Side-chain changes in a minibinder against a DUF4240 protein

The target was a DUF4240 domain-containing protein from Myxococcota. Its site was a largely helical surface near the N-terminus, where leucines, phenylalanines and an isoleucine formed a hydrophobic patch with charged residues at its edges.

This was the target sequence: MLERLLRALTPEDVAGFAHIFETLHARAYRWDLWHAAYVIEGGCSDDGFTDFRSGLIGLGREVFENALRDPLTLARLSGDSAFSQEGMRYAARRAYERITGRRLAVDVARAIEPAGEQLDEEVFLRKYAELERRFGPR

And this was the starting design, a minibinder of 83 residues: ASERIRAIRERLREVGKGLDPEDLEEAARDVMVILYLASFAPGEPLDPEFEAVASGPGPSVEAMMRYGLGFDEEEAAEYRRRR

This is the structural model for those sequences.
Amino acid sequence: MLERLLRALTPEDVAGFAHIFETLHARAYRWDLWHAAYVIEGGCSDDGFTDFRSGLIGLGREVFENALRDPLTLARLSGDSAFSQEGMRYAARRAYERITGRRLAVDVARAIEPAGEQLDEEVFLRKYAELERRFGPR
Amino acid sequence: ASERIRAIRERLREVGKGLDPEDLEEAARDVMVILYLASFAPGEPLDPEFEAVASGPGPSVEAMMRYGLGFDEEEAAEYRRRR
Repeated sequence: MLERLLRALTPEDVAGFAHIFETLHARAYRWDLWHAAYVIEGGCSDDGFTDFRSGLIGLGREVFENALRDPLTLARLSGDSAFSQEGMRYAARRAYERITGRRLAVDVARAIEPAGEQLDEEVFLRKYAELERRFGPR
Repeated sequence: ASERIRAIRERLREVGKGLDPEDLEEAARDVMVILYLASFAPGEPLDPEFEAVASGPGPSVEAMMRYGLGFDEEEAAEYRRRR
């Protein structure tokens, strides 16, 4: 759906969307969010965390910004909330190419490692236990 | 910024008019994401109407359909009844 909607916009607005999306995606590259994703999904690979961060952006401004401040704010969401979103990250690139016939270059700096402190599993499982109870796999 | 957001909303409303009912919730959520990212600018105030829709304990599907897709109150309520 996102790509179809973006194709209705100007190429400039689509390129702007892609740039901001990648900026927010990079800002969410944090250990605290990865630990929360691990707890919610019952394990979380690099690819799983990529889709989780796309899903957070897709849940809207308040959810995303609160989660950046403190991942425990995700516990306020409905128990049937879905966090992972595959393919959302590339929707603007596909829309831009469809409109213009040219590939979109998105120049956003990417960190090698997540921001913040990596915690031991026992520590972050305790810290985020409420998220597991609310959203964790059975 | 307000004029650009309004132009984006108008373009997206035209897409929404052509959607099947089962696609409307996903479309409304995606429109809100587009408008959120389109409103992102350092030091600029956000559109007060967008903030009102975005600021609750999660925006309702009705609010997203009204703001993002341009549905009136009755059209959005009809969608809710079908759910």

Every structure here was predicted, and every binding outcome was inferred from those models rather than measured.

At the start, the binder's first helix laid Ile8, Leu12 and Val15 along target Leu5 and Leu9, while its Arg4 formed a salt bridge with target Asp13. The second helix ran from target Met1, past Phe17 and Leu24, to Arg61, which also paired with binder Glu51. Each variant was made from the best design so far, which we will call the working design, and compared with it.

The first variant carried L37G, in the second helix, and predicted binding was weaker. Binder Leu37 had rested against target Phe17, Ile20, Phe21 and Leu24, whereas glycine only grazed Phe17 and Ile20. Other binder residues changed partners too: Tyr36 lost target Leu24, Phe40 traded target Ile20 for Arg61, and Glu51 lost its salt bridge. In this setting, removing the leucine seemed to unsettle its neighbours as well as its own packing, and the mutation was dropped.

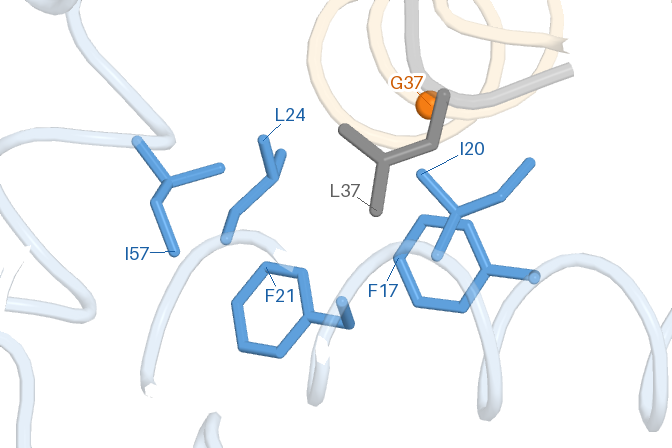
Binder mutation L37G, with the old side chain in gray, the new residue in orange, and target Phe17, Ile20, Phe21 and Leu24 in blue. These views use one predicted model apiece and draw its polar contacts as dashes; some don't hold up in repeat predictions, and the text doesn't count them.

Next, E26F, V33E and Y36G were made together in the second helix, and the predicted loss was large. Binder Glu26 had touched target Met1, Val33 had met target Phe17 and Gly58, and Tyr36 had covered target Leu24, Gly60 and Arg61 while hydrogen bonding to Glu65. The variant could not be placed reliably on the target and was discarded. A charge beside Phe17 and a missing aromatic ring were both plausible causes, but no mutation was tested alone.

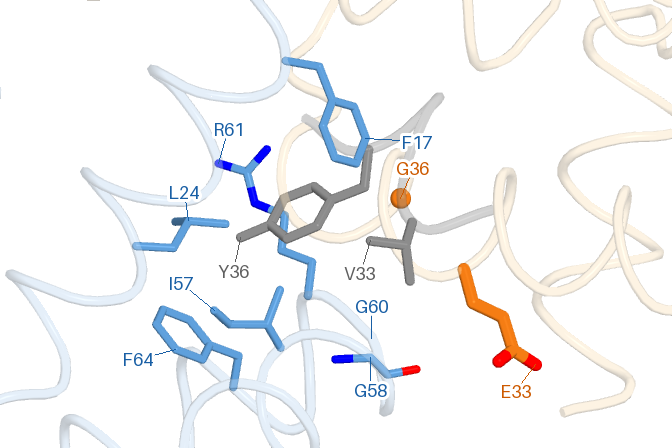
V33E and Y36G with target Phe17, Leu24, Gly58, Gly60 and Arg61.

With L46E, in the loop after the second helix, predicted binding was improved. The leucine had only brushed target Arg61, and the glutamate found no lasting partner, so the contacts did not explain the gain. A charged residue may simply have suited this loop better than a hydrophobic one. This variant became the working design.

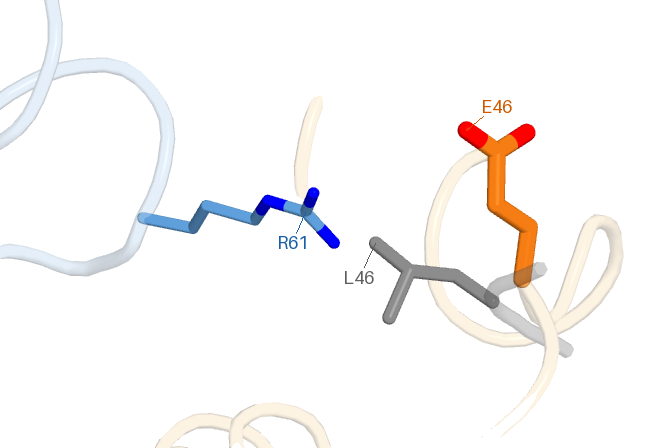
L46E with target Arg61.

In the first helix, I8F had a negative predicted effect. Isoleucine had contacted target Leu9 and Asp13, but phenylalanine kept only Asp13. The flat ring apparently fitted against the leucine less well than the compact, branched side chain, a reminder that a larger hydrophobic residue need not pack better. Binder Ile8 stayed.

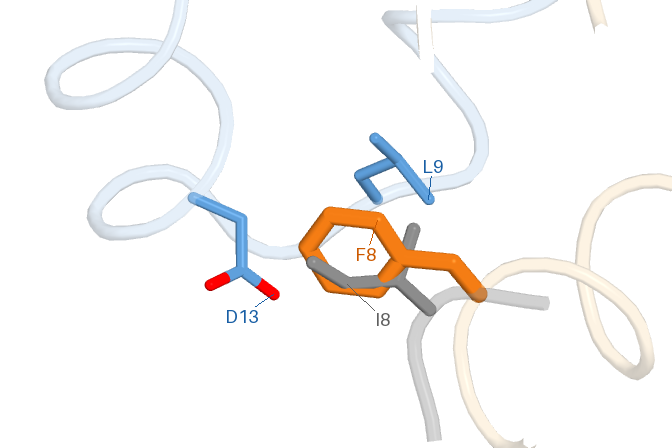
I8F with target Leu9 and Asp13.

The combination of Y36F, A41S and E62L left predicted binding essentially unchanged. In the working design, binder Tyr36 lay against target Gly60 and Arg61, and phenylalanine added Leu24 and Phe64. Binder Ser41, in a loop, skimmed target Ile20, and binder Ser39 gained a hydrogen bond to target Arg61. Position 62, in the binder's fourth helix, had no stable contact before or after. The extra contacts brought no net benefit, and none of these mutations was kept.

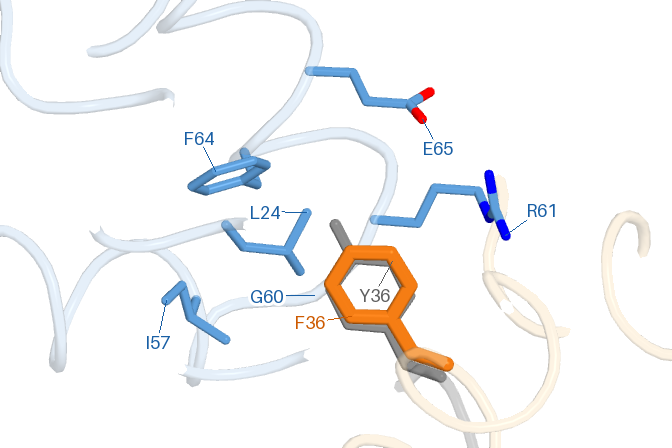
Y36F with target Leu24, Gly60, Arg61, Phe64 and Glu65.

At the end of the second helix, F40W was neutral for predicted binding. Tryptophan preserved the phenylalanine's packing against target Ile20 and Leu24 and extended to Gly60 and Arg61. Covering more surface from this position appeared to offer little, so the working design kept Phe40.

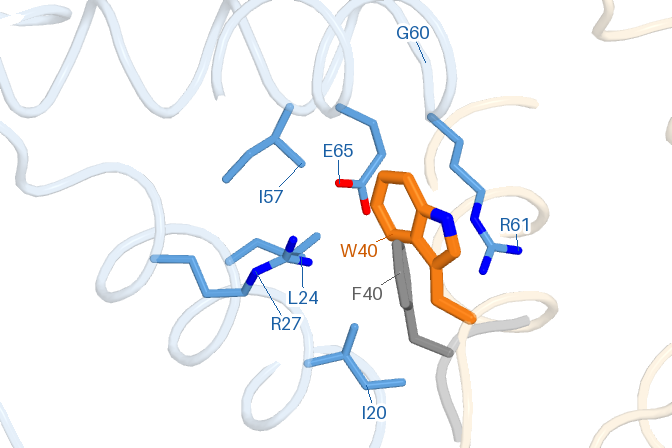
F40W with target Ile20, Leu24, Gly60 and Arg61.

Then came G58E, in the loop after the third helix, and predicted binding was stronger. Glycine had made no consistent contact, while glutamate hydrogen bonded to the backbone of target Ser78. Binder Tyr36 also exchanged its packing against target Gly60 for Glu65. The new bond was a tempting explanation, but replacing glycine also restricts a flexible backbone, and that could have been what mattered. G58E joined L46E in the working design.

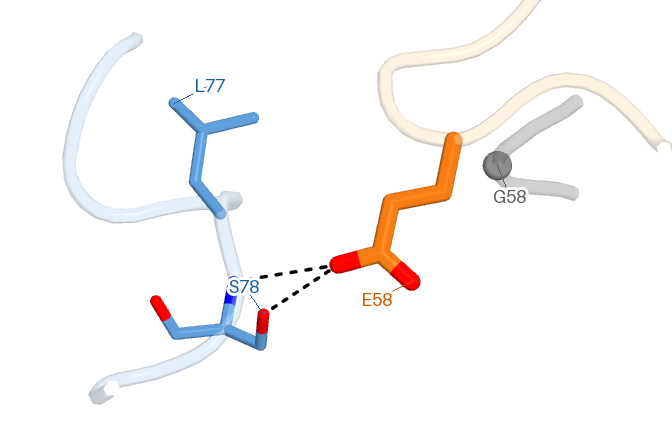
G58E with target Leu77 and Ser78.

Back in the second helix, F40V gave about the same predicted binding. Where phenylalanine had sat against target Ile20 and Leu24, the shorter valine scarcely reached Ile20. Together with the tryptophan result, this suggested that position 40 tolerated a wide range of hydrophobic sizes. The mutation was not carried forward.

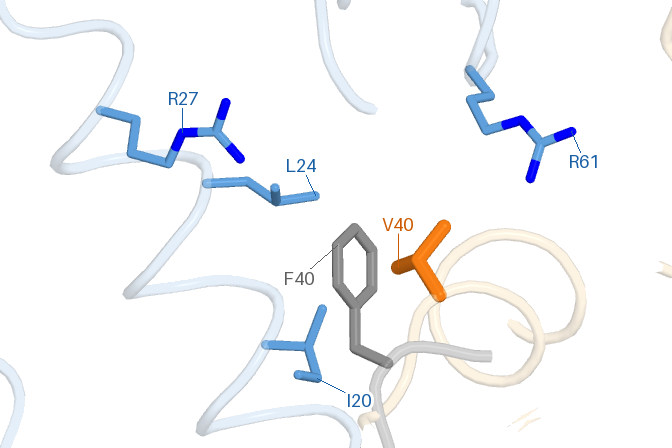
F40V with target Ile20, Leu24, Arg27 and Arg61.

The mutation E51Q, in the third helix, made no appreciable difference to predicted binding. Swapping the carboxylate for a neutral amide reduced the salt bridge with target Arg61 to a glancing contact. Surface salt bridges often contribute little, because water solvates the separated charges well, and that may have applied here. Binder Glu51 remained.

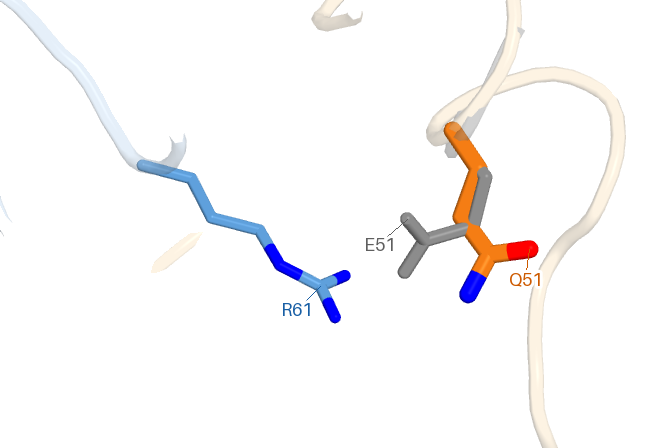
E51Q with target Arg61.

With V31M, in the second helix, predicted binding was reduced. Both valine and methionine packed against target Leu5, so the local contacts offered no clear explanation, although binder Glu58 lost its hydrogen bond to the backbone of target Ser78. Perhaps the longer side chain was harder to accommodate and shifted how the binder sat. The variant was set aside.

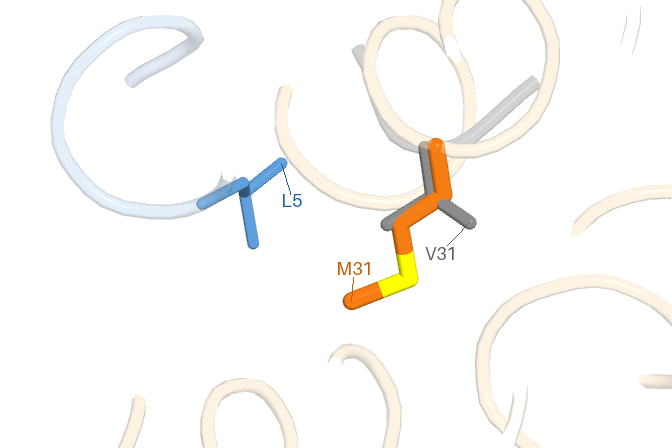
V31M with target Leu5.

In the third helix, E51I left predicted binding where it was. Isoleucine could not form the glutamate's salt bridge and made only faint contact with target Arg61. A polar and a hydrophobic replacement had now both been tolerated, strengthening the inference that this charge pair was dispensable. The working design did not change.

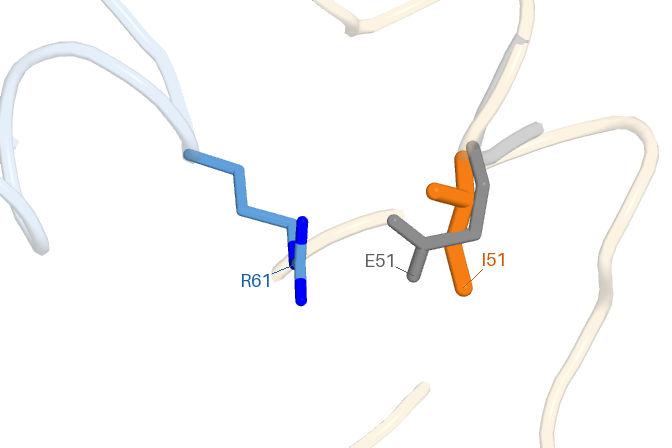
E51I with target Arg61.

The next variant combined V31A, Y36W and F40L, all in the second helix, and gave a predicted gain. Alanine retained only a trace of the valine's contact with target Leu5. Binder Tyr36 had contacted target Leu24, Arg61 and Glu65, with a hydrogen bond to the last. Tryptophan gave up Glu65 and spread across Leu24, Ile57, Gly60, Arg61 and Phe64. Binder Leu40 maintained the packing against target Ile20 and Leu24, and binder Phe50 came against target Arg61.

The broad indole ring plausibly suited this stretch of the target, since it can cover both hydrophobic side chains and the aliphatic stem of an arginine. Still, no variant isolated it, so the credit belonged to the combination. All three mutations entered the working design.

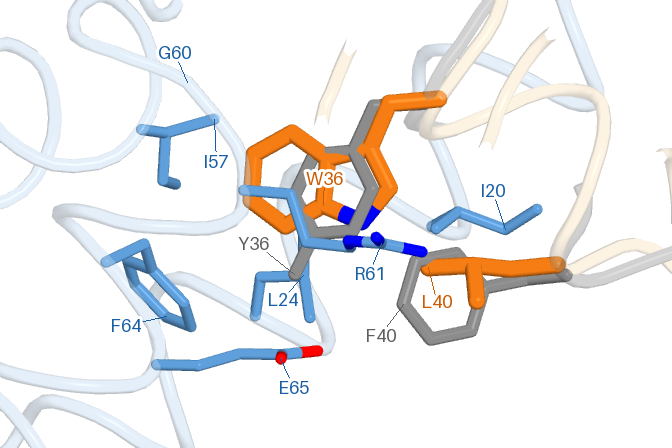
Y36W and F40L with target Ile20, Leu24, Ile57, Arg61 and Phe64.

On this new background L37G was tried again, and predicted binding was about the same. As before, the leucine's packing against target Phe17, Ile20, Phe21 and Leu24 dwindled to marginal contact with Phe17 and Ile20. This time, the only loss elsewhere was between binder Phe50 and target Arg61. The mutations accumulated since the first attempt may have held the surrounding interface in place, making the cost of glycine depend on its context. Binder Leu37 was retained.

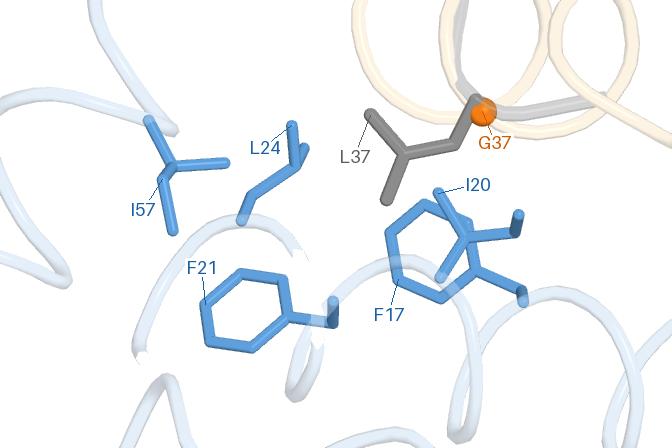
L37G with target Phe17, Ile20, Phe21, Leu24 and Ile57.

Just after the third helix, the loop mutation G56Q had a positive predicted effect. Glutamine, like glycine, only grazed target Glu62. The differences lay at other binder residues: Pro57 settled against target Glu62 and Glu58 against target Leu77, while Phe50 lost target Arg61. The benefit therefore seemed indirect, perhaps arising from a loop shape that fitted the target better once the glycine was gone. G56Q was carried forward.

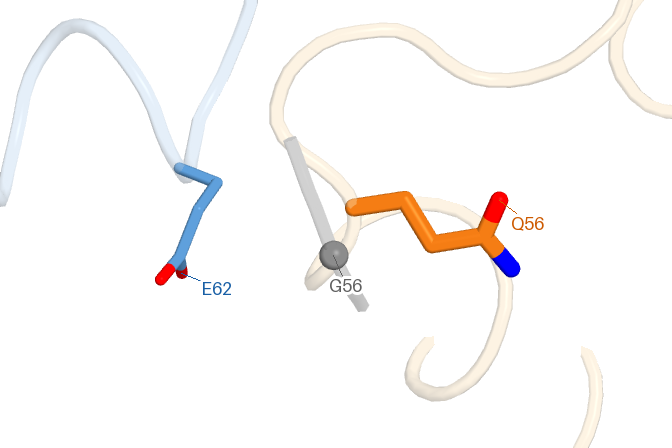
G56Q with target Glu62.

Near the start of the second helix, D23N produced neither a predicted gain nor a loss. Aspartate had leaned on target Met1, and the similarly sized asparagine hardly touched it. Neither the charge nor this peripheral contact seemed important, and binder Asp23 stayed.

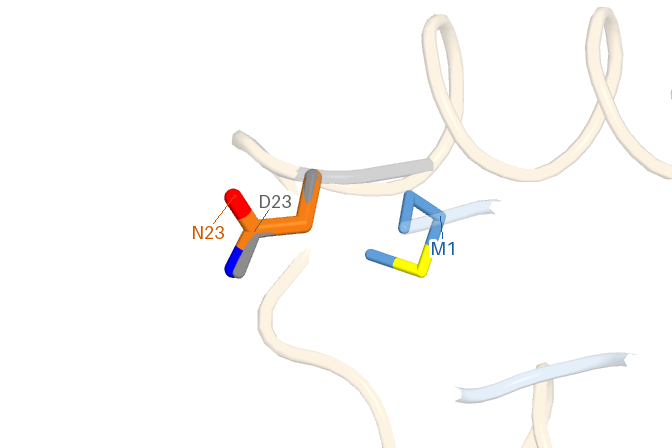
D23N with target Met1.

In the loop after the third helix, E58M left predicted binding effectively unchanged. Glutamate had packed against target Leu77 and hydrogen bonded to Ser78, whereas methionine held no persistent contact. This put the earlier G58E gain in a different light. At least with binder Gln56 present, the hydrogen bond was expendable, and having a residue other than glycine may have mattered more. The working design kept Glu58.

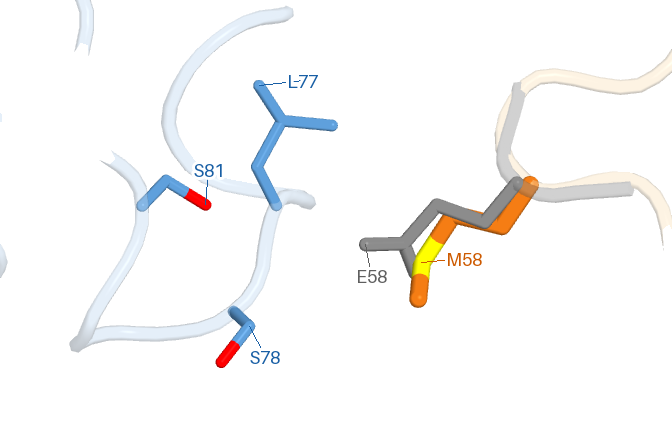
E58M with target Leu77, Ser78 and Ser81.

For S55N, at the end of the third helix, the predicted effect was neutral. Serine and asparagine both made only slight contact with target Arg61 and Glu62. One small polar residue had replaced another at the fringe of the site without finding a new partner, and the mutation was not adopted.

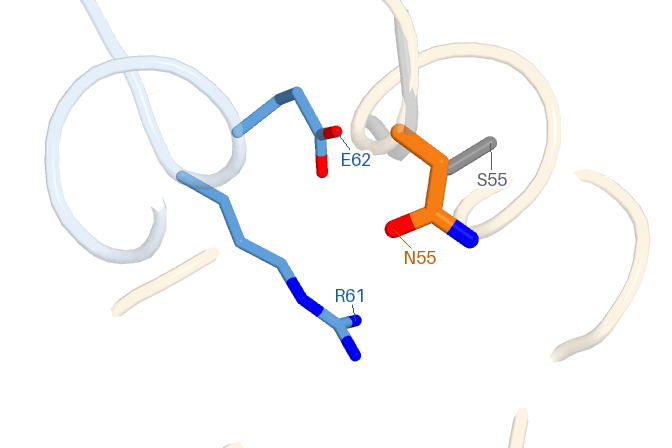
S55N with target Arg61 and Glu62.

With L40M, in the second helix, predicted binding held steady. Methionine lay against target Ile20 and Leu24 just as leucine had, consistent with a position that accepted varied hydrophobic shapes. Binder Leu40 remained.

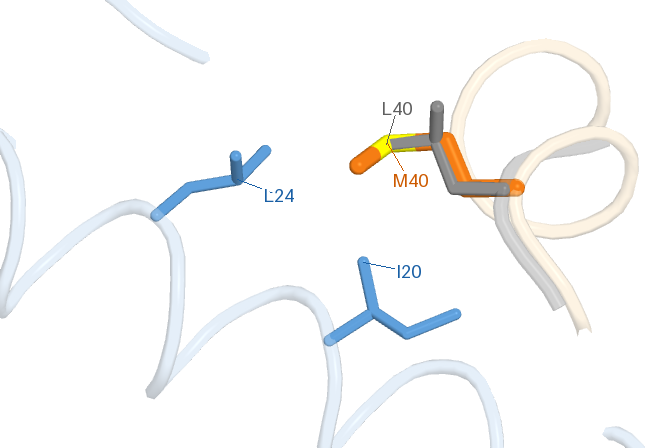
L40M with target Ile20 and Leu24.

The best design overall thus carried V31A, Y36W, F40L, L46E, G56Q and G58E. Its predicted binding was far stronger than that of the starting design, and its interface was modelled with confidence.

This was its sequence: ASERIRAIRERLREVGKGLDPEDLEEAARDAMVILWLASLAPGEPEDPEFEAVASQPEPSVEAMMRYGLGFDEEEAAEYRRRR

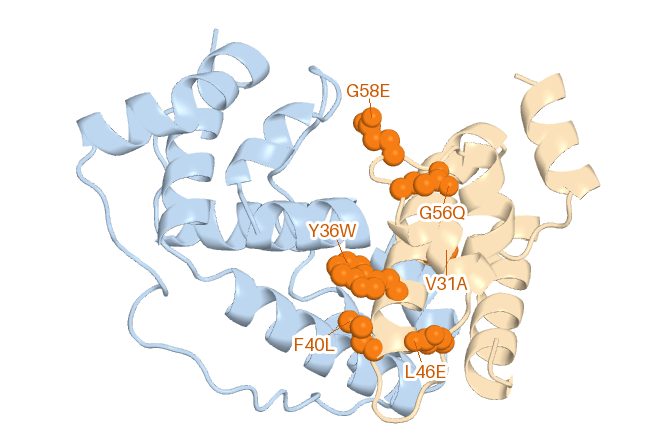
The whole final complex, with the target in pale blue, the binder in pale orange and the side chains that differ from the start as orange spheres.

So what did this target want from a binder? The predictions favored a hydrophobic face built from the first two helices. Binder Ile8, Leu12 and Val15 covered target Leu5 and Leu9, while binder Val33, Ile34 and Leu37 gathered around target Phe17. At the edge, binder Arg4 paired with target Asp13, and binder Arg11 and Asp30 hydrogen bonded to the target backbone, though many of these positions were never varied. The predictions also favored tryptophan at binder position 36, reaching target Ile57 and Phe64, in combination with alanine at 31 and leucine at 40. In the binder's loops, they preferred glutamate to leucine at 46, glutamine to glycine at 56, and a longer side chain to glycine at 58.

Binder position 40 accepted every hydrophobic residue tried, and positions 23, 51 and 55 were indifferent to the replacements tested. The changes to avoid, by these predictions, were phenylalanine at 8, methionine at 31, and the combination of phenylalanine at 26, glutamate at 33 and glycine at 36. Leucine was the safer choice at 37, where glycine was tolerated only after predicted binding had been strengthened elsewhere.